The target is UPF0102 protein A3H66_02195 from the Patescibacteria group.

Target sequence: MSHNQAIGEFGEKLAKNYLIKQGYKIVDLNIKLSHQELDIVARKNGLTVFIEVKTRISQIYGPAEEAFALAKSNRFKRGIEMFIKNNKISADDIRADLIAVDINRLKKTAKIKHFKDIL

Starting minibinder: MTAEEMFLRLRRELQAEFGELPPIEILKRLFDRILARHGGDIEAAAAVFERRRVRLYDLRYEPEVTIPLRPPQ

All structures and binding effects described here are computed predictions, and none has been measured.

What does the binder make of Arg11→Tyr/Pro63→Asp, in its first helix and a loop? The mutant is predicted to bind more weakly than the start. Arg11 has no lasting target contact and Pro63 only grazes the target's Ile112. The mutant cannot be placed reliably, so the cause is unclear.

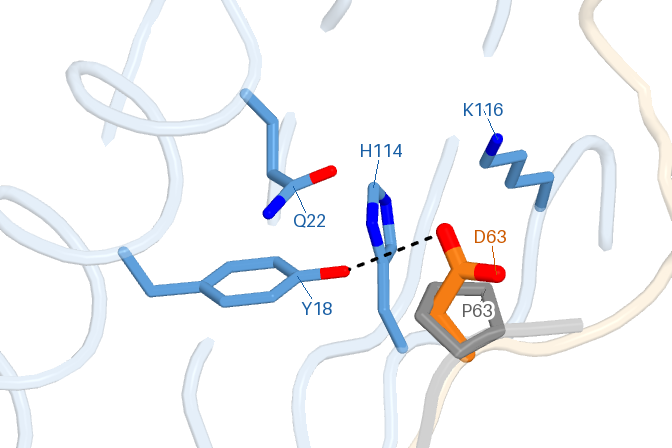
Pro63→Asp, with the old side chain in gray, the new one in orange, and the target's Tyr18, Gln22, His114 and Lys116 in blue. Dashes in these pictures mark polar contacts in a single prediction; the text goes by what most predictions agree on, which may be fewer bonds.

How does Leu59→Ile fare in the binder's third helix? Computed binding goes down. Leucine rests against the target's Lys116, while the isoleucine mutant has no dependable docked position. Moving the branch nearer the backbone may suit the helix or its packing less well.

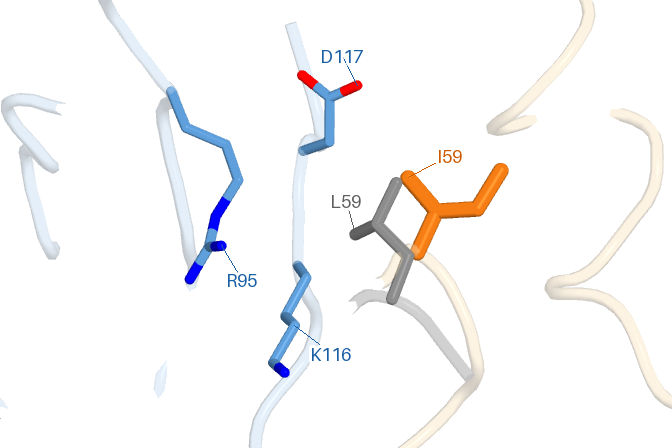
Leu59→Ile beside the target's Arg95, Lys116 and Asp117.

What about Val54→Glu/Pro63→Ser, in the third helix and the following loop? Predicted affinity is about the same, and the start remains the best design so far. Ser63 hydrogen-bonds to the target's Tyr18 and pairs backbones with its His114, while Glu54 gives up a faint contact with its Asn45. The added bonds bring no evident net benefit.

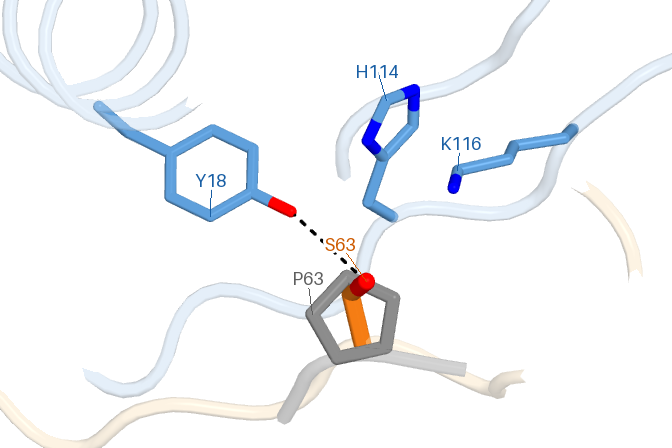
Pro63→Ser with the target's Tyr18, His114 and Lys116.

Does Arg37→Lys/Val65→Ser, in the binder's second helix and its strand, change anything? It underperforms in silico. Arg37 forms a salt bridge with the target's Asp92, and Val65 lies against the target's Tyr18 while pairing backbones with its Ile112. Lysine has less reach and serine less nonpolar surface, but the mutant's placement is too uncertain to show whether either matters.

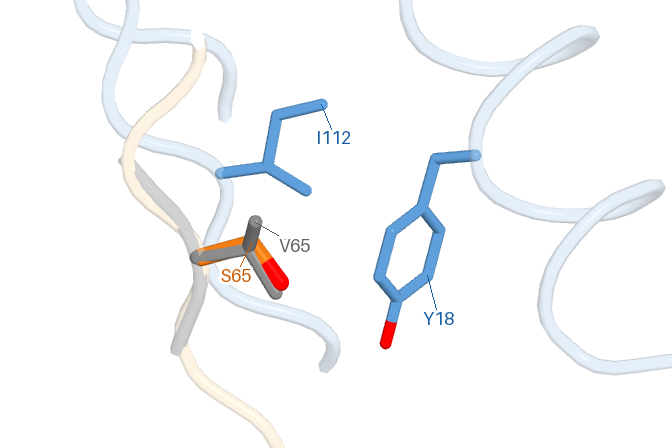
Val65→Ser near the target's Tyr18 and Ile112.

What happens with Arg55→Ser in the third helix? The mutant is predicted to bind far more tightly and becomes the best design so far. Arginine leans on the target's Leu47, whereas serine only brushes that residue and the target's Arg95. The binder's Arg52 now reaches Leu47, and its Glu62 meets the target's Phe115 and hydrogen-bonds to the backbone of its Lys116. Removing a bulky positive side chain near Arg95 plausibly lets the surfaces settle together.

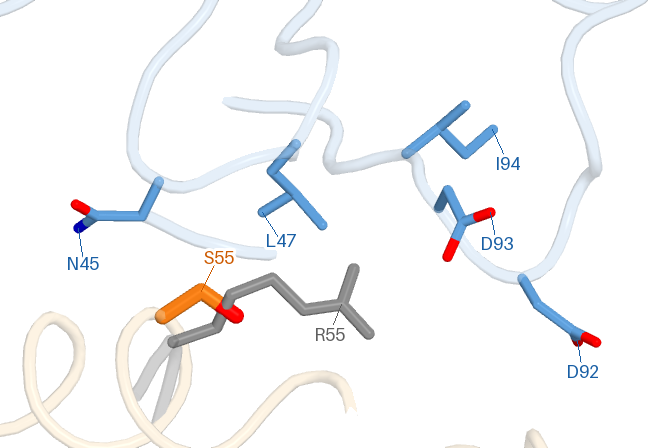
Arg55→Ser amid the target's Asn45, Leu47, Asp92, Asp93 and Ile94.

With Ser55 carried forward, what does Arg29→Asn/Pro63→Asn do? The modelled interface deteriorates. In the second helix, position 29 loses its light touch on the target's Asp117. Asn63 keeps the backbone pairing that proline now has with the target's His114 and adds hydrogen bonds to its Tyr18 and Gln22. These contacts do not readily explain the decline, though lost charge or loop rigidity could contribute.

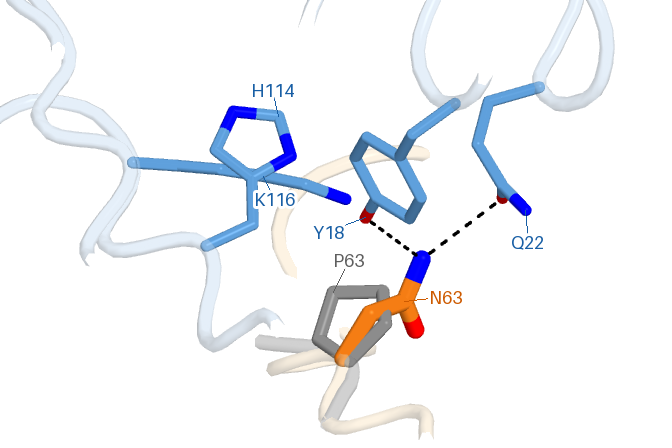
Pro63→Asn facing the target's Tyr18, Gln22, His114 and Lys116.

How does Arg37→Glu/Ile67→Val, in the second helix and the strand, compare? Computed binding drops sharply. Glu37 sets a negative charge beside the target's Asp92, where there was a salt bridge, and the binder's Glu62 loses its bond to the target's Lys116. Val67 preserves isoleucine's contacts with the target's Ala110 and Ile112, making charge repulsion the likelier cause.

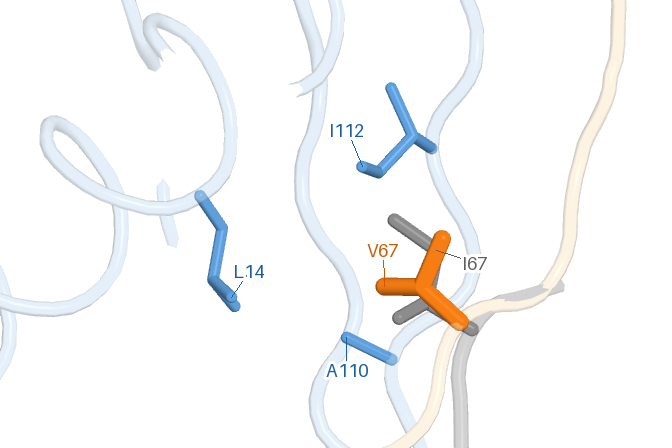
Ile67→Val with the target's Leu14, Ala110 and Ile112.

And the same strand replacement as part of His38→Lys/Ile67→Val? This pair is expected to reduce affinity. In the second helix, His38 both hydrogen-bonds to the target's Asp92 and sits against it, while lysine offers a salt bridge instead. Val67 again keeps the strand contacts, so histidine's fit may be worth more than an extra charge.

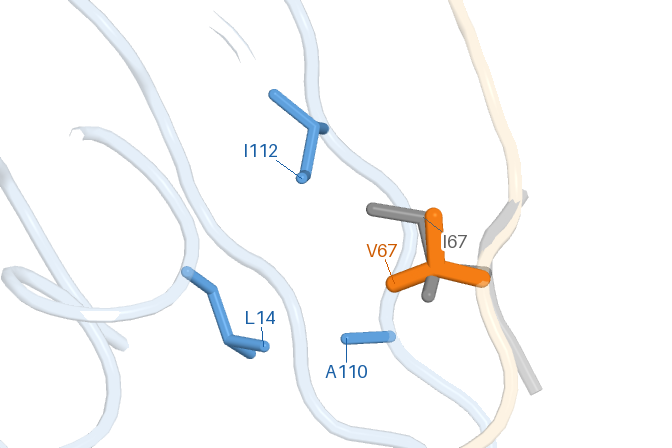
Ile67→Val in this mutant, beside the target's Leu14, Ala110 and Ile112.

What follows from Arg37→Ala/Leu69→Pro, in the second helix and the loop after the strand? The mutant underperforms by a wide margin in silico. Alanine cannot reach the target's Asp92. Proline loses leucine's contacts with the target's Phe10, Leu14 and Ala110 and, lacking an amide hydrogen, the backbone bond to its Lys108. Bonds to the target's His114 and Lys116 also disappear. Either replacement, or both, could be responsible.

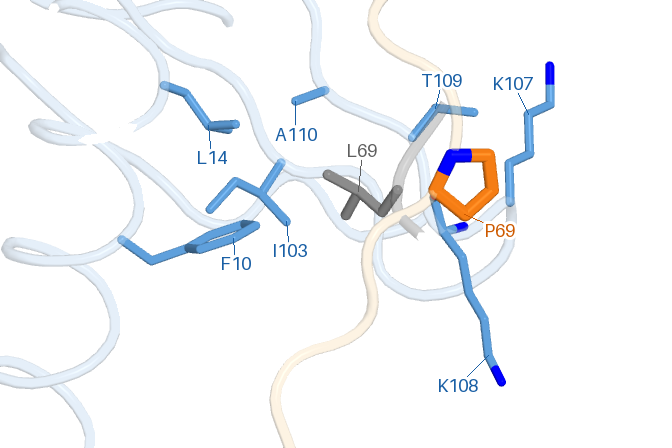
Leu69→Pro among target residues including Phe10, Leu14, Lys108 and Ala110.

Where does Arg51→Tyr/Arg52→Tyr, in the third helix, leave the design? It is predicted to bind much more weakly, with no trustworthy arrangement on the target. Arg51 makes a salt bridge with the target's Asp93, and Arg52 touches the target's Leu47 and bonds to the backbone of its Asp92. Neutral, bulky rings probably suit this acidic loop poorly.

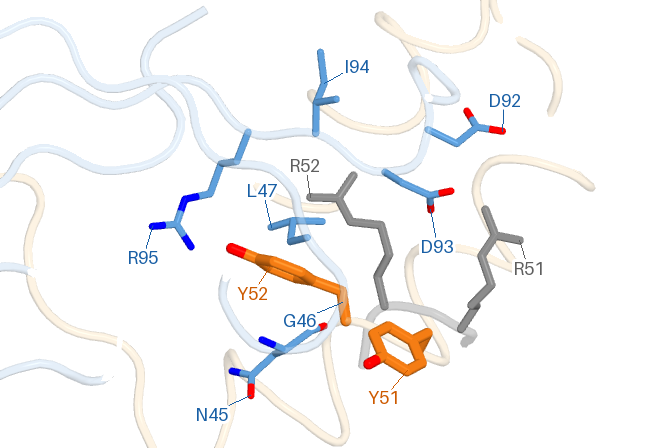
Arg51→Tyr/Arg52→Tyr overlaid on the earlier design's pose, near the target's Leu47, Asp92 and Asp93.

What is the effect of Leu30→Val/Glu62→Asp, in the second helix and the loop before the strand? The modelled interface improves, and both replacements are kept. Their own contacts hardly change: Val30 still skims the target's Asp117, and Asp62 still meets the target's His114, Phe115 and Lys116 backbone. Elsewhere, the binder's Arg29 gains a salt bridge to Asp117, its Leu59 settles against the same residue, and its Arg37 bonds to the backbone of the target's Ala91. The shorter side chains may let their neighbours fit better, though neither replacement can be credited alone.

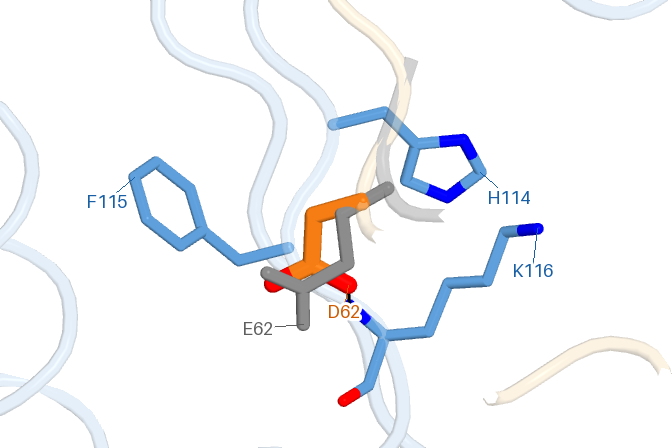
Glu62→Asp alongside the target's His114, Phe115 and Lys116.

How does Glu64→Arg/Leu69→Lys, in the strand and the loop beyond it, turn out? It is expected to reduce affinity greatly. Glu64's salt bridge with the target's Lys111 gives way to a positive charge beside both that lysine and the target's Lys113. Lys69 loses leucine's hold on the target's Phe10 and Leu14, along with the backbone bond to its Lys108. Repulsion and lost hydrophobic packing probably both count.

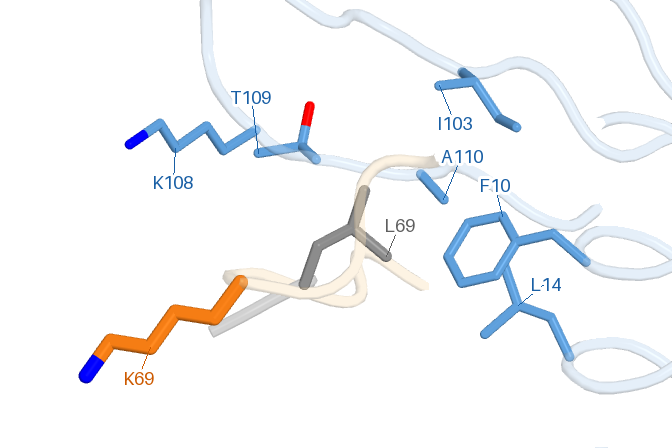
Leu69→Lys near the target's Phe10, Leu14, Ile103 and Lys108.

Does Ile42→Val/Ile67→Val, in the third helix and the strand, make a difference? Computed binding is essentially unchanged, and the pair is not kept. Position 42 has no stable target contact either way, and Val67 maintains the contacts with the target's Ala110 and Ile112. Valine thus looks tolerated, which points to Glu37 and Lys38 as the causes of the earlier declines.

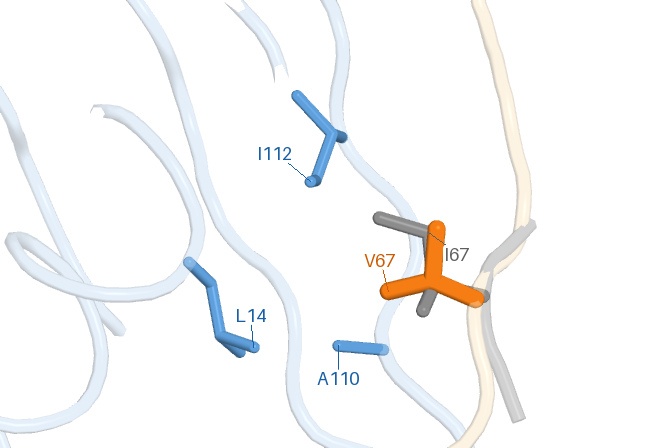
Ile67→Val next to the target's Leu14, Ala110 and Ile112.

What comes of Ile26→Arg/Tyr57→Met, in the second and third helices? The mutant outperforms the best design so far in silico and takes its place. Unlike isoleucine, Arg26 reaches the target, hydrogen-bonding to the backbone of its Lys116. The binder's Arg29 adds a bond to the backbone of the target's Leu119, and the binder's Asp58 engages the target's Tyr24 and Lys44, although binder Leu59 leaves target Asp117. Position 57 makes no lasting contact before or after, so arginine is the likelier contributor, but an indirect effect of methionine remains possible.

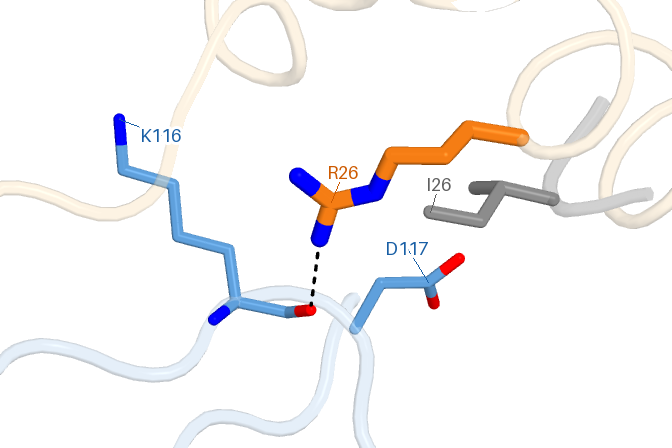
Ile26→Arg with the target's Lys116 and Asp117.

What if positions 26 and 62 change again, as Arg26→Tyr/Asp62→Tyr? The modelled interface deteriorates. Tyr26 loses the bond to the target's Lys116 backbone, while Tyr62 keeps its own bond there but no longer lies against the target's His114. The binder's Arg29 and Pro63 also shed contacts, suggesting that one or both rings disturb the local fit.

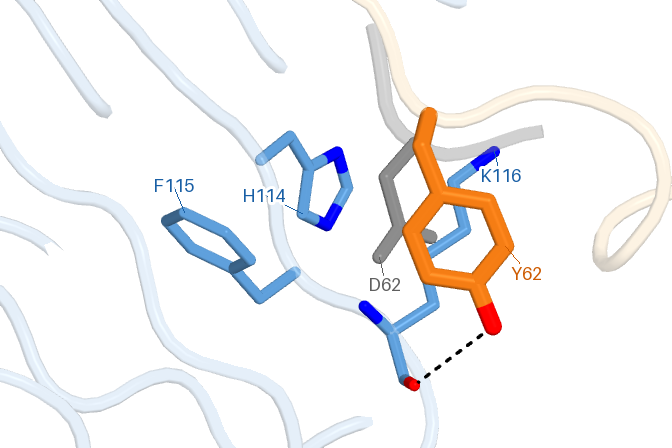
Asp62→Tyr beside the target's His114, Phe115 and Lys116.

How does the third helix respond to Ala44→Lys/Arg52→Gln? Predicted affinity holds roughly level, so the best design so far stands. Position 44 stays out of regular contact. Gln52 preserves arginine's contacts with the target's Leu47 and Asp92 backbone and adds a hydrogen bond to its Asp93, while the binder's Arg33 loses one to the target's Leu119. A positive charge seems dispensable at position 52.

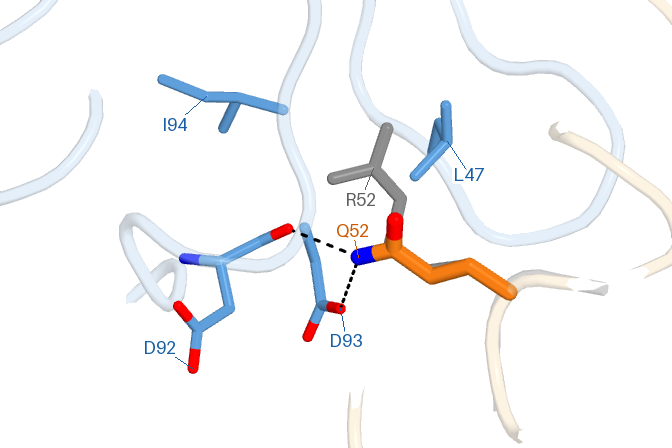
Arg52→Gln among the target's Leu47, Asp92, Asp93 and Ile94.

What about Asp58→Leu/Leu69→Pro, in the third helix and the terminal loop? Computed binding falls steeply, and the mutant has no convincing bound position. Asp58 forms salt bridges with the target's Lys44, Arg95 and Lys116 and a hydrogen bond with its Tyr24, none of which a leucine side chain can supply. Pro69 cannot donate a backbone bond to the target's Lys108, so both replacements are plausible causes.

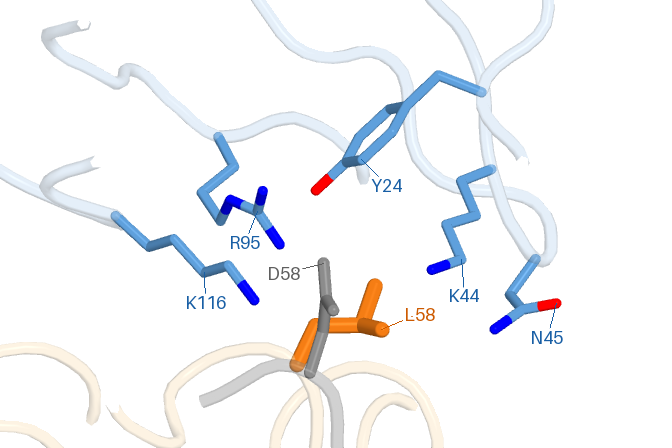
Asp58→Leu surrounded by the target's Tyr24, Lys44, Asn45, Arg95 and Lys116.

Does His38→Gln/Thr66→Val, in the second helix and the strand, shift the balance? The mutant performs about equally in silico and is not adopted. Gln38 retains a hydrogen bond to the target's Asp92, and Val66 keeps threonine's contact with the target's Thr109 while also touching its Lys111. Each appears to do much the same job as its predecessor.

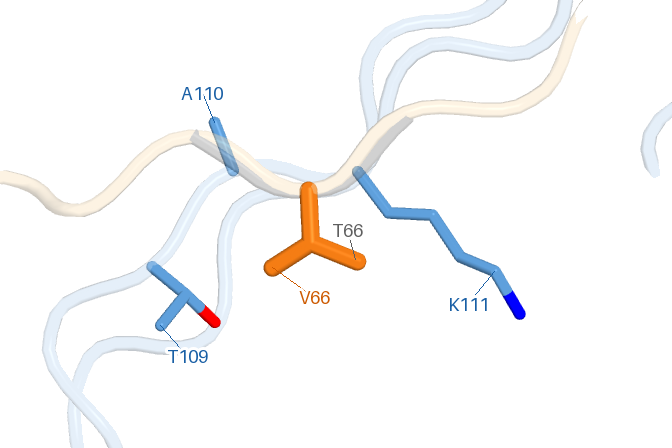
Thr66→Val along the target's Thr109, Ala110 and Lys111.

The best design overall carries Ile26→Arg/Leu30→Val/Arg55→Ser/Tyr57→Met/Glu62→Asp. It has a confidently modelled interface and is predicted to bind far more tightly than the start.

Final sequence: MTAEEMFLRLRRELQAEFGELPPIERLKRVFDRILARHGGDIEAAAAVFERRRVSLMDLRYDPEVTIPLRPPQ

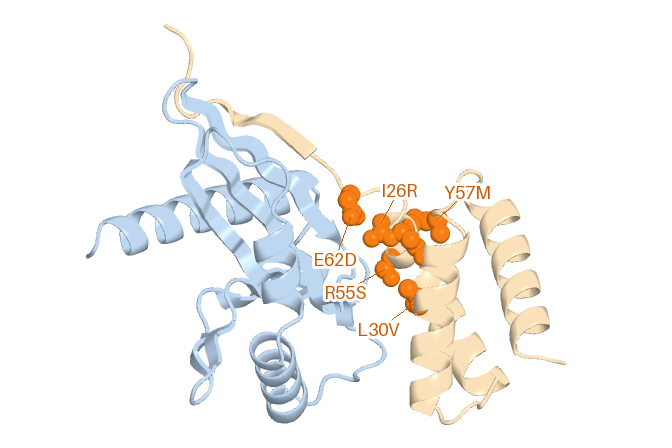
The whole final complex, with the target in pale blue, the binder in pale orange and the side chains that differ from the start as orange spheres.

Against this target, the predictions favor a binder that pairs with the target's strand and matches the charges around it. Binder residues Pro63, Val65, Ile67 and Leu69 make backbone bonds to the target's His114, Ile112, Ala110 and Lys108, respectively. Nonpolar side chains appear to suit this stretch: valine at 65 against the target's Tyr18, isoleucine or valine at 67, and leucine at 69 against the target's Phe10.

The target's acidic loop residues, Asp92, Asp93 and Asp117, are met by binder arginines at 29, 33, 37 and 51, with histidine or glutamine at 38. Another arginine at 26 reaches the target's backbone, and either arginine or glutamine serves at 52. The target's basic patches are met by the binder's Asp58 and Glu64, and its Asp62 lies along the target's strand. The clearest single preference is at binder position 55, where a small serine is strongly favored over arginine.

Judging mostly from paired replacements, the predictions discourage a negative charge at binder position 37, a positive one at 38 or 64, leucine at 58, proline or lysine at 69, and tyrosine pairs at 51 and 52 or at 26 and 62. At position 59, even the modest change from leucine to isoleucine is expected to reduce affinity.